# A minibinder on the helices of a bacterial protein adenylyltransferase

Our target was a bacterial protein adenylyltransferase, or possibly one domain of it: MALENKLNIMDSIELARMEEKISKKKAVELFENGYLDKYKADSFEMLAAIHEYLFGEIYDFAGKVRNVNIAKGNFRFAPVMYLQVAIENVEKMPQSTFDEIIEKYVEMNIAHPFRDGNVPSRYQQQIAA

We began with this 63-residue minibinder: MISAEEILKDPEKVSKYPGLLQALGKPKPPPEEIVALKGKSSEERKEVMKKFFDSLLEYLRSN

Backbone model:
Amino acid sequence: MALENKLNIMDSIELARMEEKISKKKAVELFENGYLDKYKADSFEMLAAIHEYLFGEIYDFAGKVRNVNIAKGNFRFAPVMYLQVAIENVEKMPQSTFDEIIEKYVEMNIAHPFRDGNVPSRYQQQIAA
Amino acid sequence: MISAEEILKDPEKVSKYPGLLQALGKPKPPPEEIVALKGKSSEERKEVMKKFFDSLLEYLRSN
């Protein structure tokens, strides 16, 4: 059974294919259309805007902070209870140098603020709080 | 479309492409490899990020 979606696709495999097609086209468009130029670089607001742009036609949750816990194998991302604090802490991190940008990327990845779509992945699972 | 080397040379691009890499469902770097960046030198981080960007750009160019 496919995730609830705006396209009313019922087949999980078909949804995954359509999601990939749409999000890839949207990602290429982001390079071409300057959409991100209005956002502060390396900000949470920009990341939310990217997620909404890629998935907004498919999912109501696009661009919204998740309300479920997620894990990948034994690796647990930030618990929902602490997610807003984790995001705020990452936002305070400096981003003036390459190493600072990478540190901020790492911490935002660990927080993992957005819900994944219907991505077929052996590495990602929803988990109970 | 640009190359991973061009991204890595430009601080503005380095600050944008990780966000795209994170938001897309594919390609998805393993979280263990992402966390491991903390213990790496600047040059080692550049090598790993080049791998991630090469995968992203190849994905975006594919049919």

Let's look first at the site. The binder's second helix laid Leu20, Ala23 and Leu24 across a hydrophobic surface that included target Ala27, Phe31, Ile50 and Leu54. Its third and fourth helices met target Phe98, Ile102, Tyr105 and Val106, with salt bridges to neighbouring acidic residues, and its C-terminal end reached target Glu20, Lys24 and Val28.

Every structure and binding outcome here was computed, and none was measured. Each variant was made from the best design so far, the parent, and compared with it. Residues belong to the binder unless I assign them to the target.

## The fourth helix and its neighbours

We started with glycine in place of Met49, methionine in place of Leu60 and tryptophan in place of Ser62; relative to the parent, predicted binding deteriorated sharply. The model could not place this variant reliably. In the parent, Met49 lay against target Ile102 and Tyr105, Leu60 met target Val28 and Phe31, and Ser62 hydrogen-bonded to target Lys24. Glycine presumably left a gap, though any of the changes could have contributed.

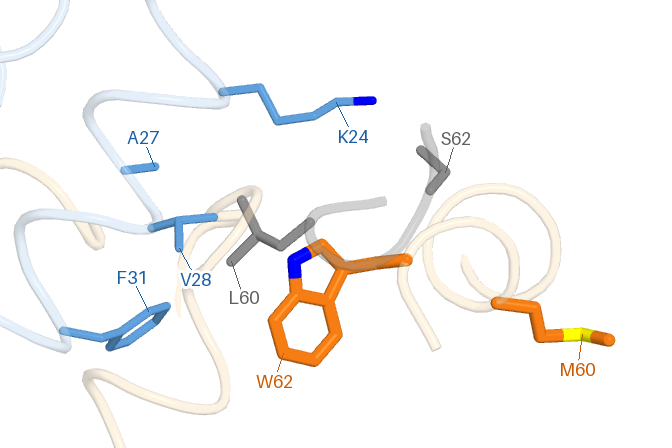
Methionine in place of Leu60 and tryptophan in place of Ser62, overlaid on the parent's pose, with old side chains gray, new ones orange and target Lys24, Val28 and Phe31 blue. The close-ups each come from a single predicted structure, whose polar contacts are dashed; the text goes by what most predictions agree on, which may be fewer bonds.

Following the introduction of asparagine in place of Pro11 and methionine in place of Ser15, predicted binding was enhanced. Both old residues had only grazed the target. Asn11 now rested against target Ile101, and the longer Met15 reached target Asp42, Gln95 and Ile101. Gln22 also gained a hydrogen bond to target Asn109, while Val14 lost touch with target Ile101. Fuller coverage of this edge may explain the gain. Both changes were carried forward in the new parent.

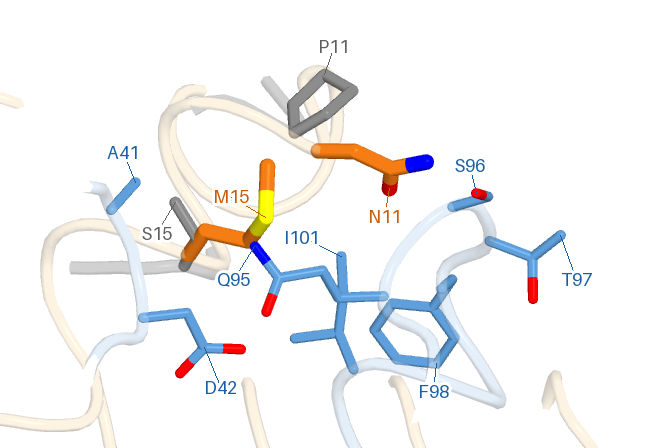
Methionine in place of Ser15 and asparagine in place of Pro11, near target Asp42, Gln95 and Ile101.

For the variant with tyrosine in place of Ile34, glutamate in place of Lys38 and leucine in place of Lys46, predicted binding deteriorated severely. No dependable complex emerged, so we can only reason from the parent. Lys38 had paired with target Glu107, which a glutamate should repel. Tyrosine may also have been too bulky against target Val106 and Asn109.

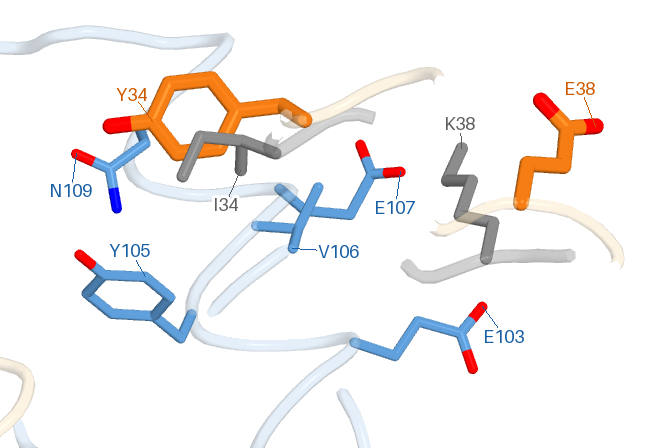
Tyrosine in place of Ile34 and glutamate in place of Lys38, near target Val106, Glu107 and Asn109.

Checked in silico, phenylalanine in place of Met1 with arginine in place of Tyr59 looked like a major downgrade in predicted binding. Phe1 found target Val28, and Arg59 formed a salt bridge with target Glu20. But the tyrosine had lain along target Glu20 and Lys24, hydrogen-bonding to the former and to the backbone of the latter. The new charge pair may have been poor compensation.

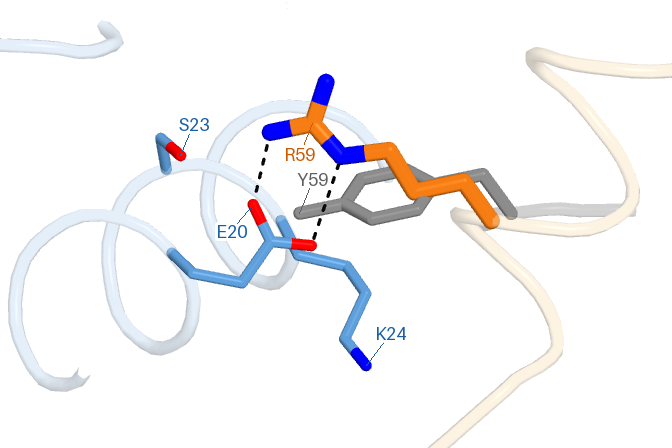
Arginine in place of Tyr59, beside target Glu20, Ser23 and Lys24.

Introduced into the parent, glycine in place of Ala23, tyrosine in place of Leu37 and tryptophan in place of Arg45 produced a large predicted loss in binding. The variant's position on the target was uncertain. Tryptophan could not reproduce the salt bridges from Arg45 to target Asp99 and Glu103, and glycine removed the methyl group that had met target Ile50 and His51. Tyrosine may have crowded the hydrophobic seat of Leu37.

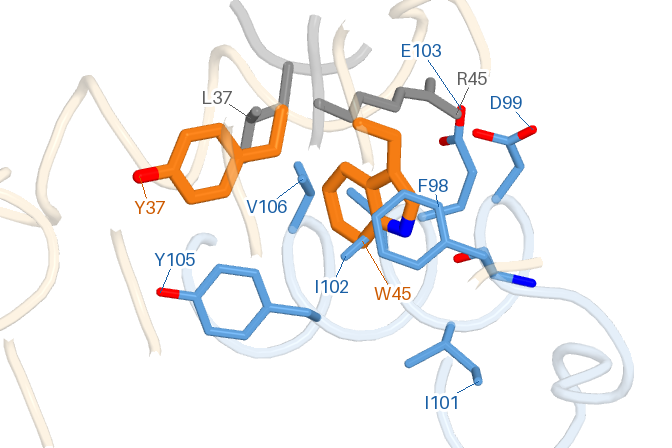
Tryptophan in place of Arg45 and tyrosine in place of Leu37, overlaid on the parent's pose near target Asp99, Ile102, Glu103 and Val106.

Given glutamine in place of Met49 and methionine in place of Tyr59, the model expected greatly diminished binding. It settled on no trustworthy arrangement. A polar amide would probably suit target Ile102 and Tyr105 less well than Met49 had, and Met59 lacked the tyrosine's ring and hydroxyl.

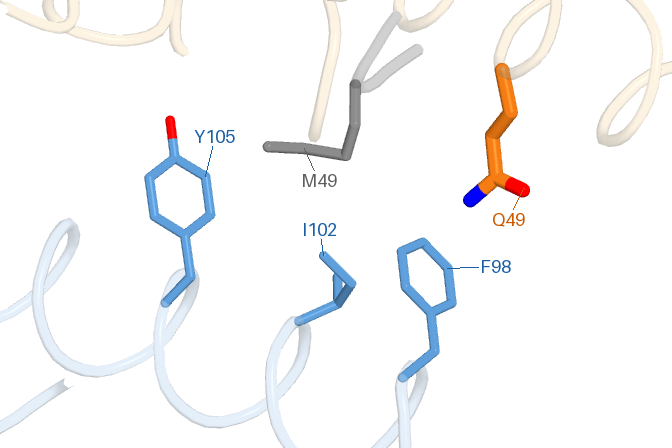
Glutamine in place of Met49, overlaid on the parent's pose near target Phe98, Ile102 and Tyr105.

## Along the second helix

Next came histidine in place of Met15 and leucine in place of Phe52; relative to the parent, predicted binding stayed about the same. His15 kept the methionine's partners, added target Ala41 and hydrogen-bonded to target Asp42, while Gln22 lost its hydrogen bond to target Asn109. Either residue at position 52 only brushed target Tyr105. Gains and losses may have cancelled, and the parent was retained.

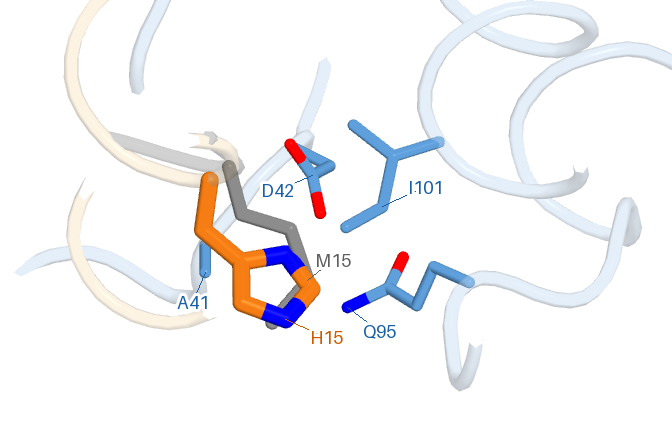
Histidine in place of Met15, among target Ala41, Asp42, Gln95 and Ile101.

Following a return to proline in place of Asn11, together with glycine in place of Leu24, predicted binding was reduced. Proline hardly reached target Ile101. Glycine gave up the leucine's packing against target Ser23, Ala27 and Leu54, and nearby Leu20 also lost the latter two. That suggests a loosening of the hydrophobic patch, perhaps helped by glycine's tendency to weaken helices.

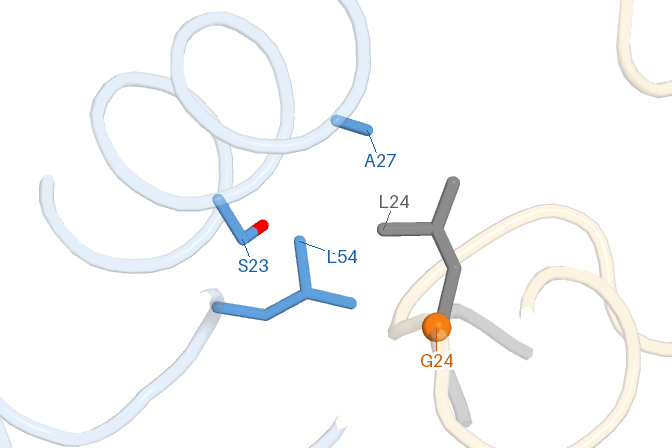
Glycine in place of Leu24, facing target Ser23, Ala27 and Leu54.

For the variant with arginine in place of both Met15 and Lys16, and asparagine in place of Gln22, binding was predicted to deteriorate. Both arginines hydrogen-bonded to the target's backbone, but the salt bridge from position 16 to target Asp37 disappeared. Asn22 still bonded to target Asn109, yet lost target Leu47 and Met108, including the backbone hydrogen bond to the latter. Being one carbon shorter, it probably lacked the reach.

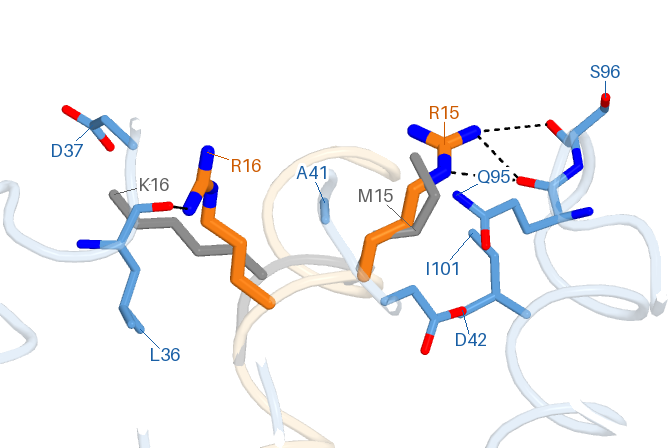
Arginine in place of Met15 and of Lys16, near target Leu36, Asp37, Asp42 and Gln95.

## Across the third and fourth helices

Introduced together, tryptophan in place of Met49 and glutamine in place of Leu60 produced a steep loss in computed binding. The model offered no reliable complex to inspect. Tryptophan may have overfilled the space by target Ile102 and Tyr105, while glutamine put a polar group where leucine had covered target Val28 and Phe31.

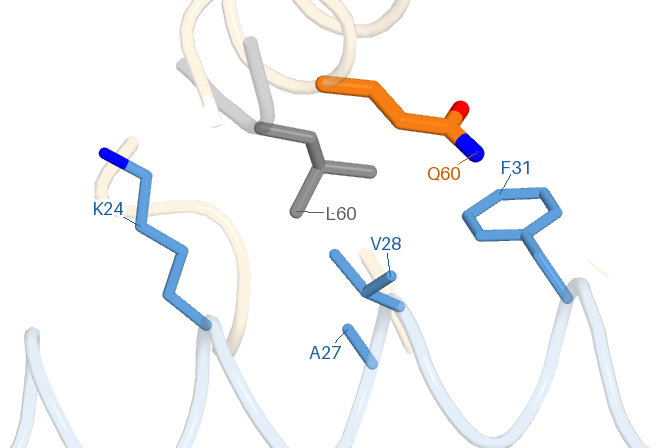
Glutamine in place of Leu60, near target Lys24, Val28 and Phe31.

Given phenylalanine in place of Pro18 and leucine in place of Ile34, the model expected essentially unaltered binding. Phe18 kept target Tyr105 and added target Ile101 and Ile102. However, Leu34 let go of target Val106, Leu37 of target Tyr105 and Arg45 of target Phe98. Packing seemed to have been redistributed, and neither change was kept.

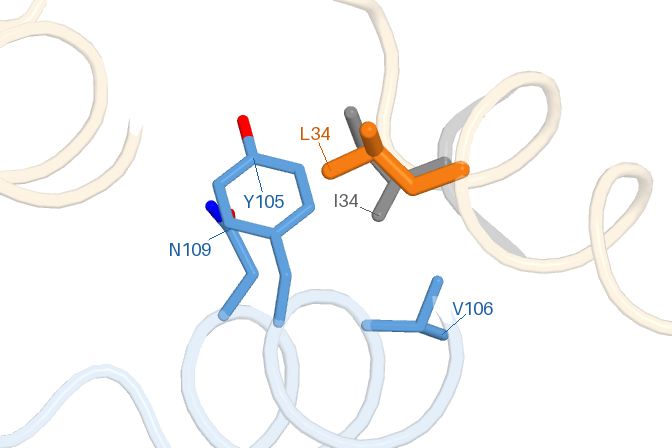
Leucine in place of Ile34, beside target Tyr105, Val106 and Asn109.

Then came arginine in place of Lys28 and aspartate in place of Ser42; against the parent, modelled binding deteriorated. Arg28 preserved the salt bridge to target Asp116, although it lost contact with target Ser121. The likelier cause was Asp42, which replaced a hydrogen bond to target Asp99 with a negative charge close to that same carboxylate.

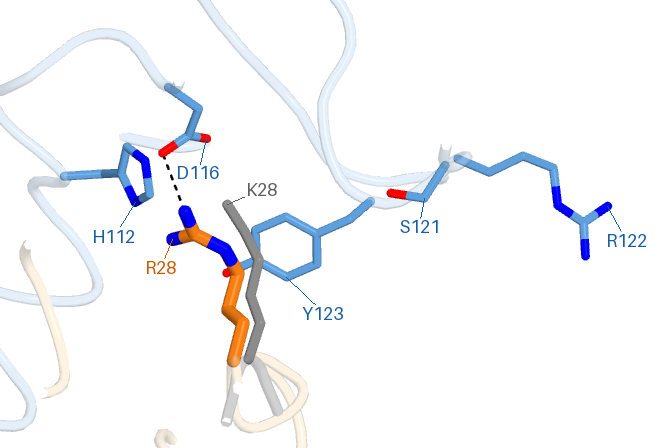
Arginine in place of Lys28, near target Asp116, Ser121 and Tyr123.

Following the introduction of threonine in place of Ile34 and tryptophan in place of Ser62, predicted binding was greatly reduced. How this variant would sit remained unclear. Threonine offered less hydrophobic surface for target Val106, and tryptophan removed the small hydroxyl beside target Lys24. Either could have mattered.

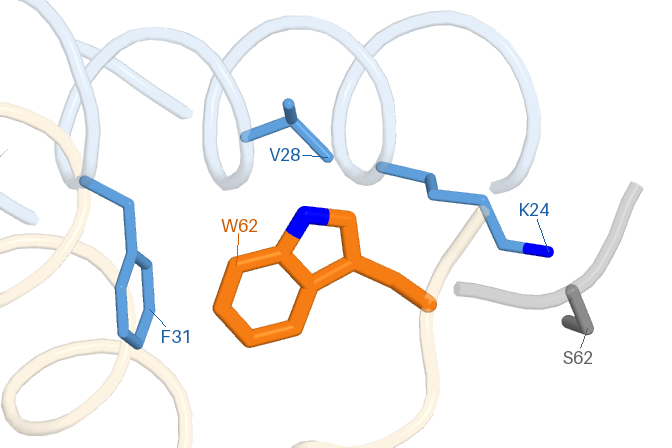
Tryptophan in place of Ser62, overlaid on the parent's pose near target Lys24, Val28 and Phe31.

For the variant with tyrosine in place of Met15, phenylalanine in place of Leu37 and tyrosine in place of Arg45, expected binding fell sharply. Tyr15 retained the methionine's partners, but Phe37 lost target Ile102 and Tyr105. Tyr45 lay against the target's helix and hydrogen-bonded to target Glu103, yet the salt bridges to that residue and target Asp99 were gone. A neutral ring may be a poor substitute for arginine at this acidic patch.

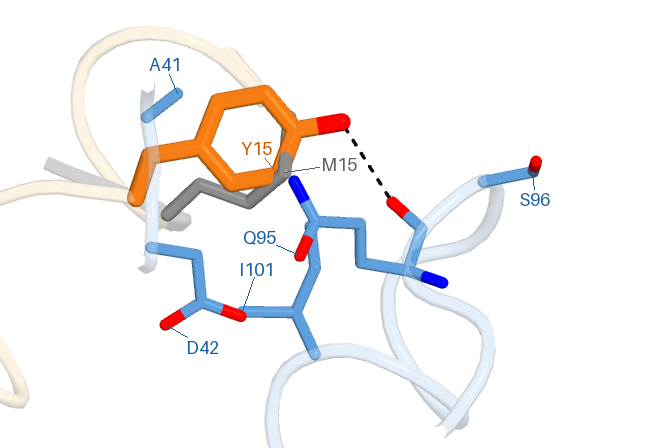
Tyrosine in place of Met15, among target Ala41, Asp42, Gln95 and Ile101.

## The middle of the second helix and the rim of the site

Checked computationally, aspartate in place of Gln22 with glutamine in place of Asn63 looked like a severe downgrade in predicted binding. Neither new residue held a consistent contact, the binder shifted, and Lys28 lost its salt bridge to target Asp116. Asn63 had scarcely met the target, whereas Gln22 had engaged target Leu47, Met108 and Asn109. I would therefore suspect the short, charged aspartate.

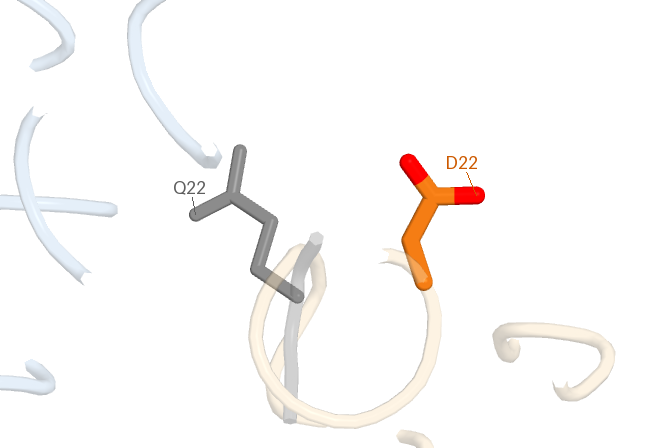
Aspartate in place of Gln22, with the parent binder overlaid on the variant's pose.

Introduced into the parent, phenylalanine in place of Leu8, methionine in place of Gly19 and glutamine in place of Tyr59 produced a large loss in predicted binding. Met19 reached target Asp42, Leu47 and Met108, but Phe8 and Val14 lost target Phe98, Asn11 lost target Ile101 and Met15 lost target Asp42. The added bulk may have displaced its neighbours. Gln59, meanwhile, lost the tyrosine's hydrogen bonds and only skimmed target Lys24.

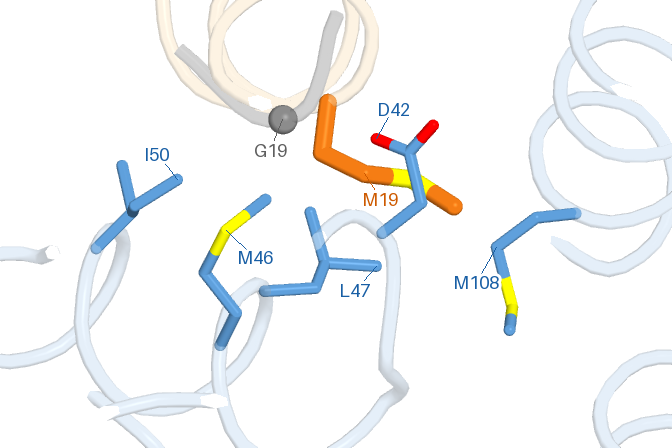
Methionine in place of Gly19, near target Asp42, Leu47, Ile50 and Met108.

Given valine in place of Lys16, arginine in place of Tyr17 and leucine in place of Arg45, the model expected much weaker binding. It found no convincing placement. The changes removed the salt-bridge partners of target Asp37, Asp99 and Glu103, along with the ring that had met target Phe31, and those losses plausibly added up.

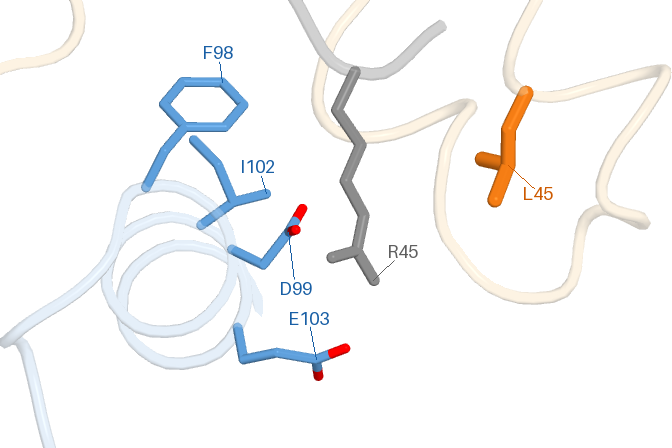
Leucine in place of Arg45, overlaid on the parent's pose near target Phe98, Asp99, Ile102 and Glu103.

Next came asparagine in place of Pro18, alanine in place of Gly19 and threonine in place of Ser42; relative to the parent, predicted binding improved. Thr42 kept the hydrogen bond to target Asp99 and, with its extra methyl group, added packing against that residue and target Phe98. Asn18 still met target Tyr105, and Ala19 made only light contact, though replacing proline and glycine may have steadied the helix. Elsewhere, Lys16 gained target Phe31 and Leu36, while Leu57 and Leu60 lost target Phe31. No single change can take the credit, and all three passed into the new parent.

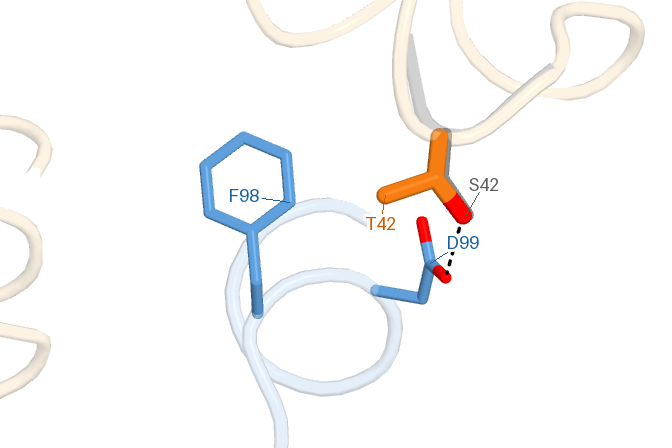
Threonine in place of Ser42, beside target Phe98 and Asp99.

Following the introduction of phenylalanine in place of Gln22, arginine in place of Ala23 and valine in place of Ile34, predicted binding was drastically reduced. The complex could not be modelled with confidence. Phenylalanine could not supply the glutamine's hydrogen bonds, and arginine was probably too large for the alanine's place against target Ile50 and His51. Valine also trimmed the side chain facing target Val106.

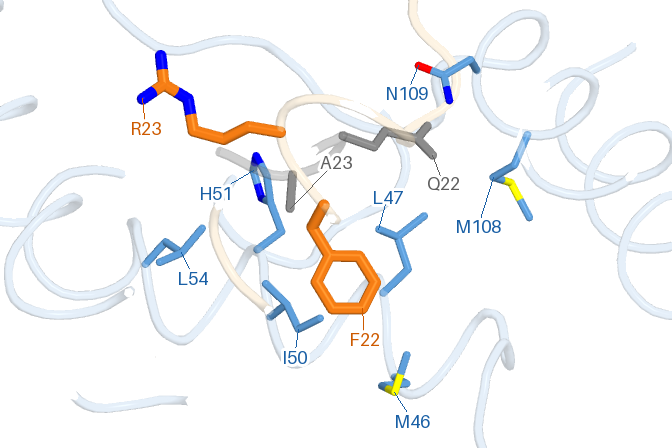
Phenylalanine in place of Gln22 and arginine in place of Ala23, overlaid on the parent's pose near target Ile50, His51, Met108 and Asn109.

## The interface as a whole

The best design overall carried Asn11, Met15, Asn18, Ala19 and Thr42: MISAEEILKDNEKVMKYNALLQALGKPKPPPEEIVALKGKSTEERKEVMKKFFDSLLEYLRSN

It was predicted to bind far better than the starting design, and the model was confident of its interface.

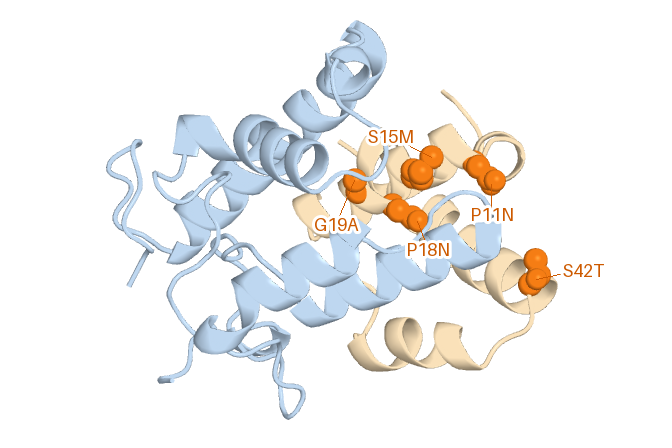
The final complex, with the target pale blue, the binder pale orange and side chains that differ from the start as orange spheres.

So what did this target want? Changes always came in groups, so preferences at single positions remain inferences. The predictions favored keeping the hydrophobic framework: Leu20 and Leu24 against target Leu54, a small Ala23 against target Ile50, and the nonaromatic Ile34, Leu37 and Met49 along the helix bearing target Ile102, Tyr105 and Val106. Leucine appeared tolerable at position 34, at least alongside Phe18.

They also favored polar groups with the right reach and charge: glutamine at 22 for target Met108 and Asn109, arginine at 45 for target Asp99 and Glu103, and lysines at 16, 28 and 38 for target Asp37, Asp116 and Glu107. Near the C-terminus, they favored retaining Tyr59, Leu60 and Ser62 against target Glu20, Lys24 and Val28.

The predicted gains came with modest changes around that framework: asparagine at 11 with methionine at 15, where histidine seemed comparable, and asparagine at 18 with alanine at 19 and threonine at 42. The predictions disfavored variants that cut packing side chains down to glycine, added much bulk at 19, 23, 37 or 49, shortened Gln22, removed the charge of Arg45, or set an acidic side chain beside one of the target's own.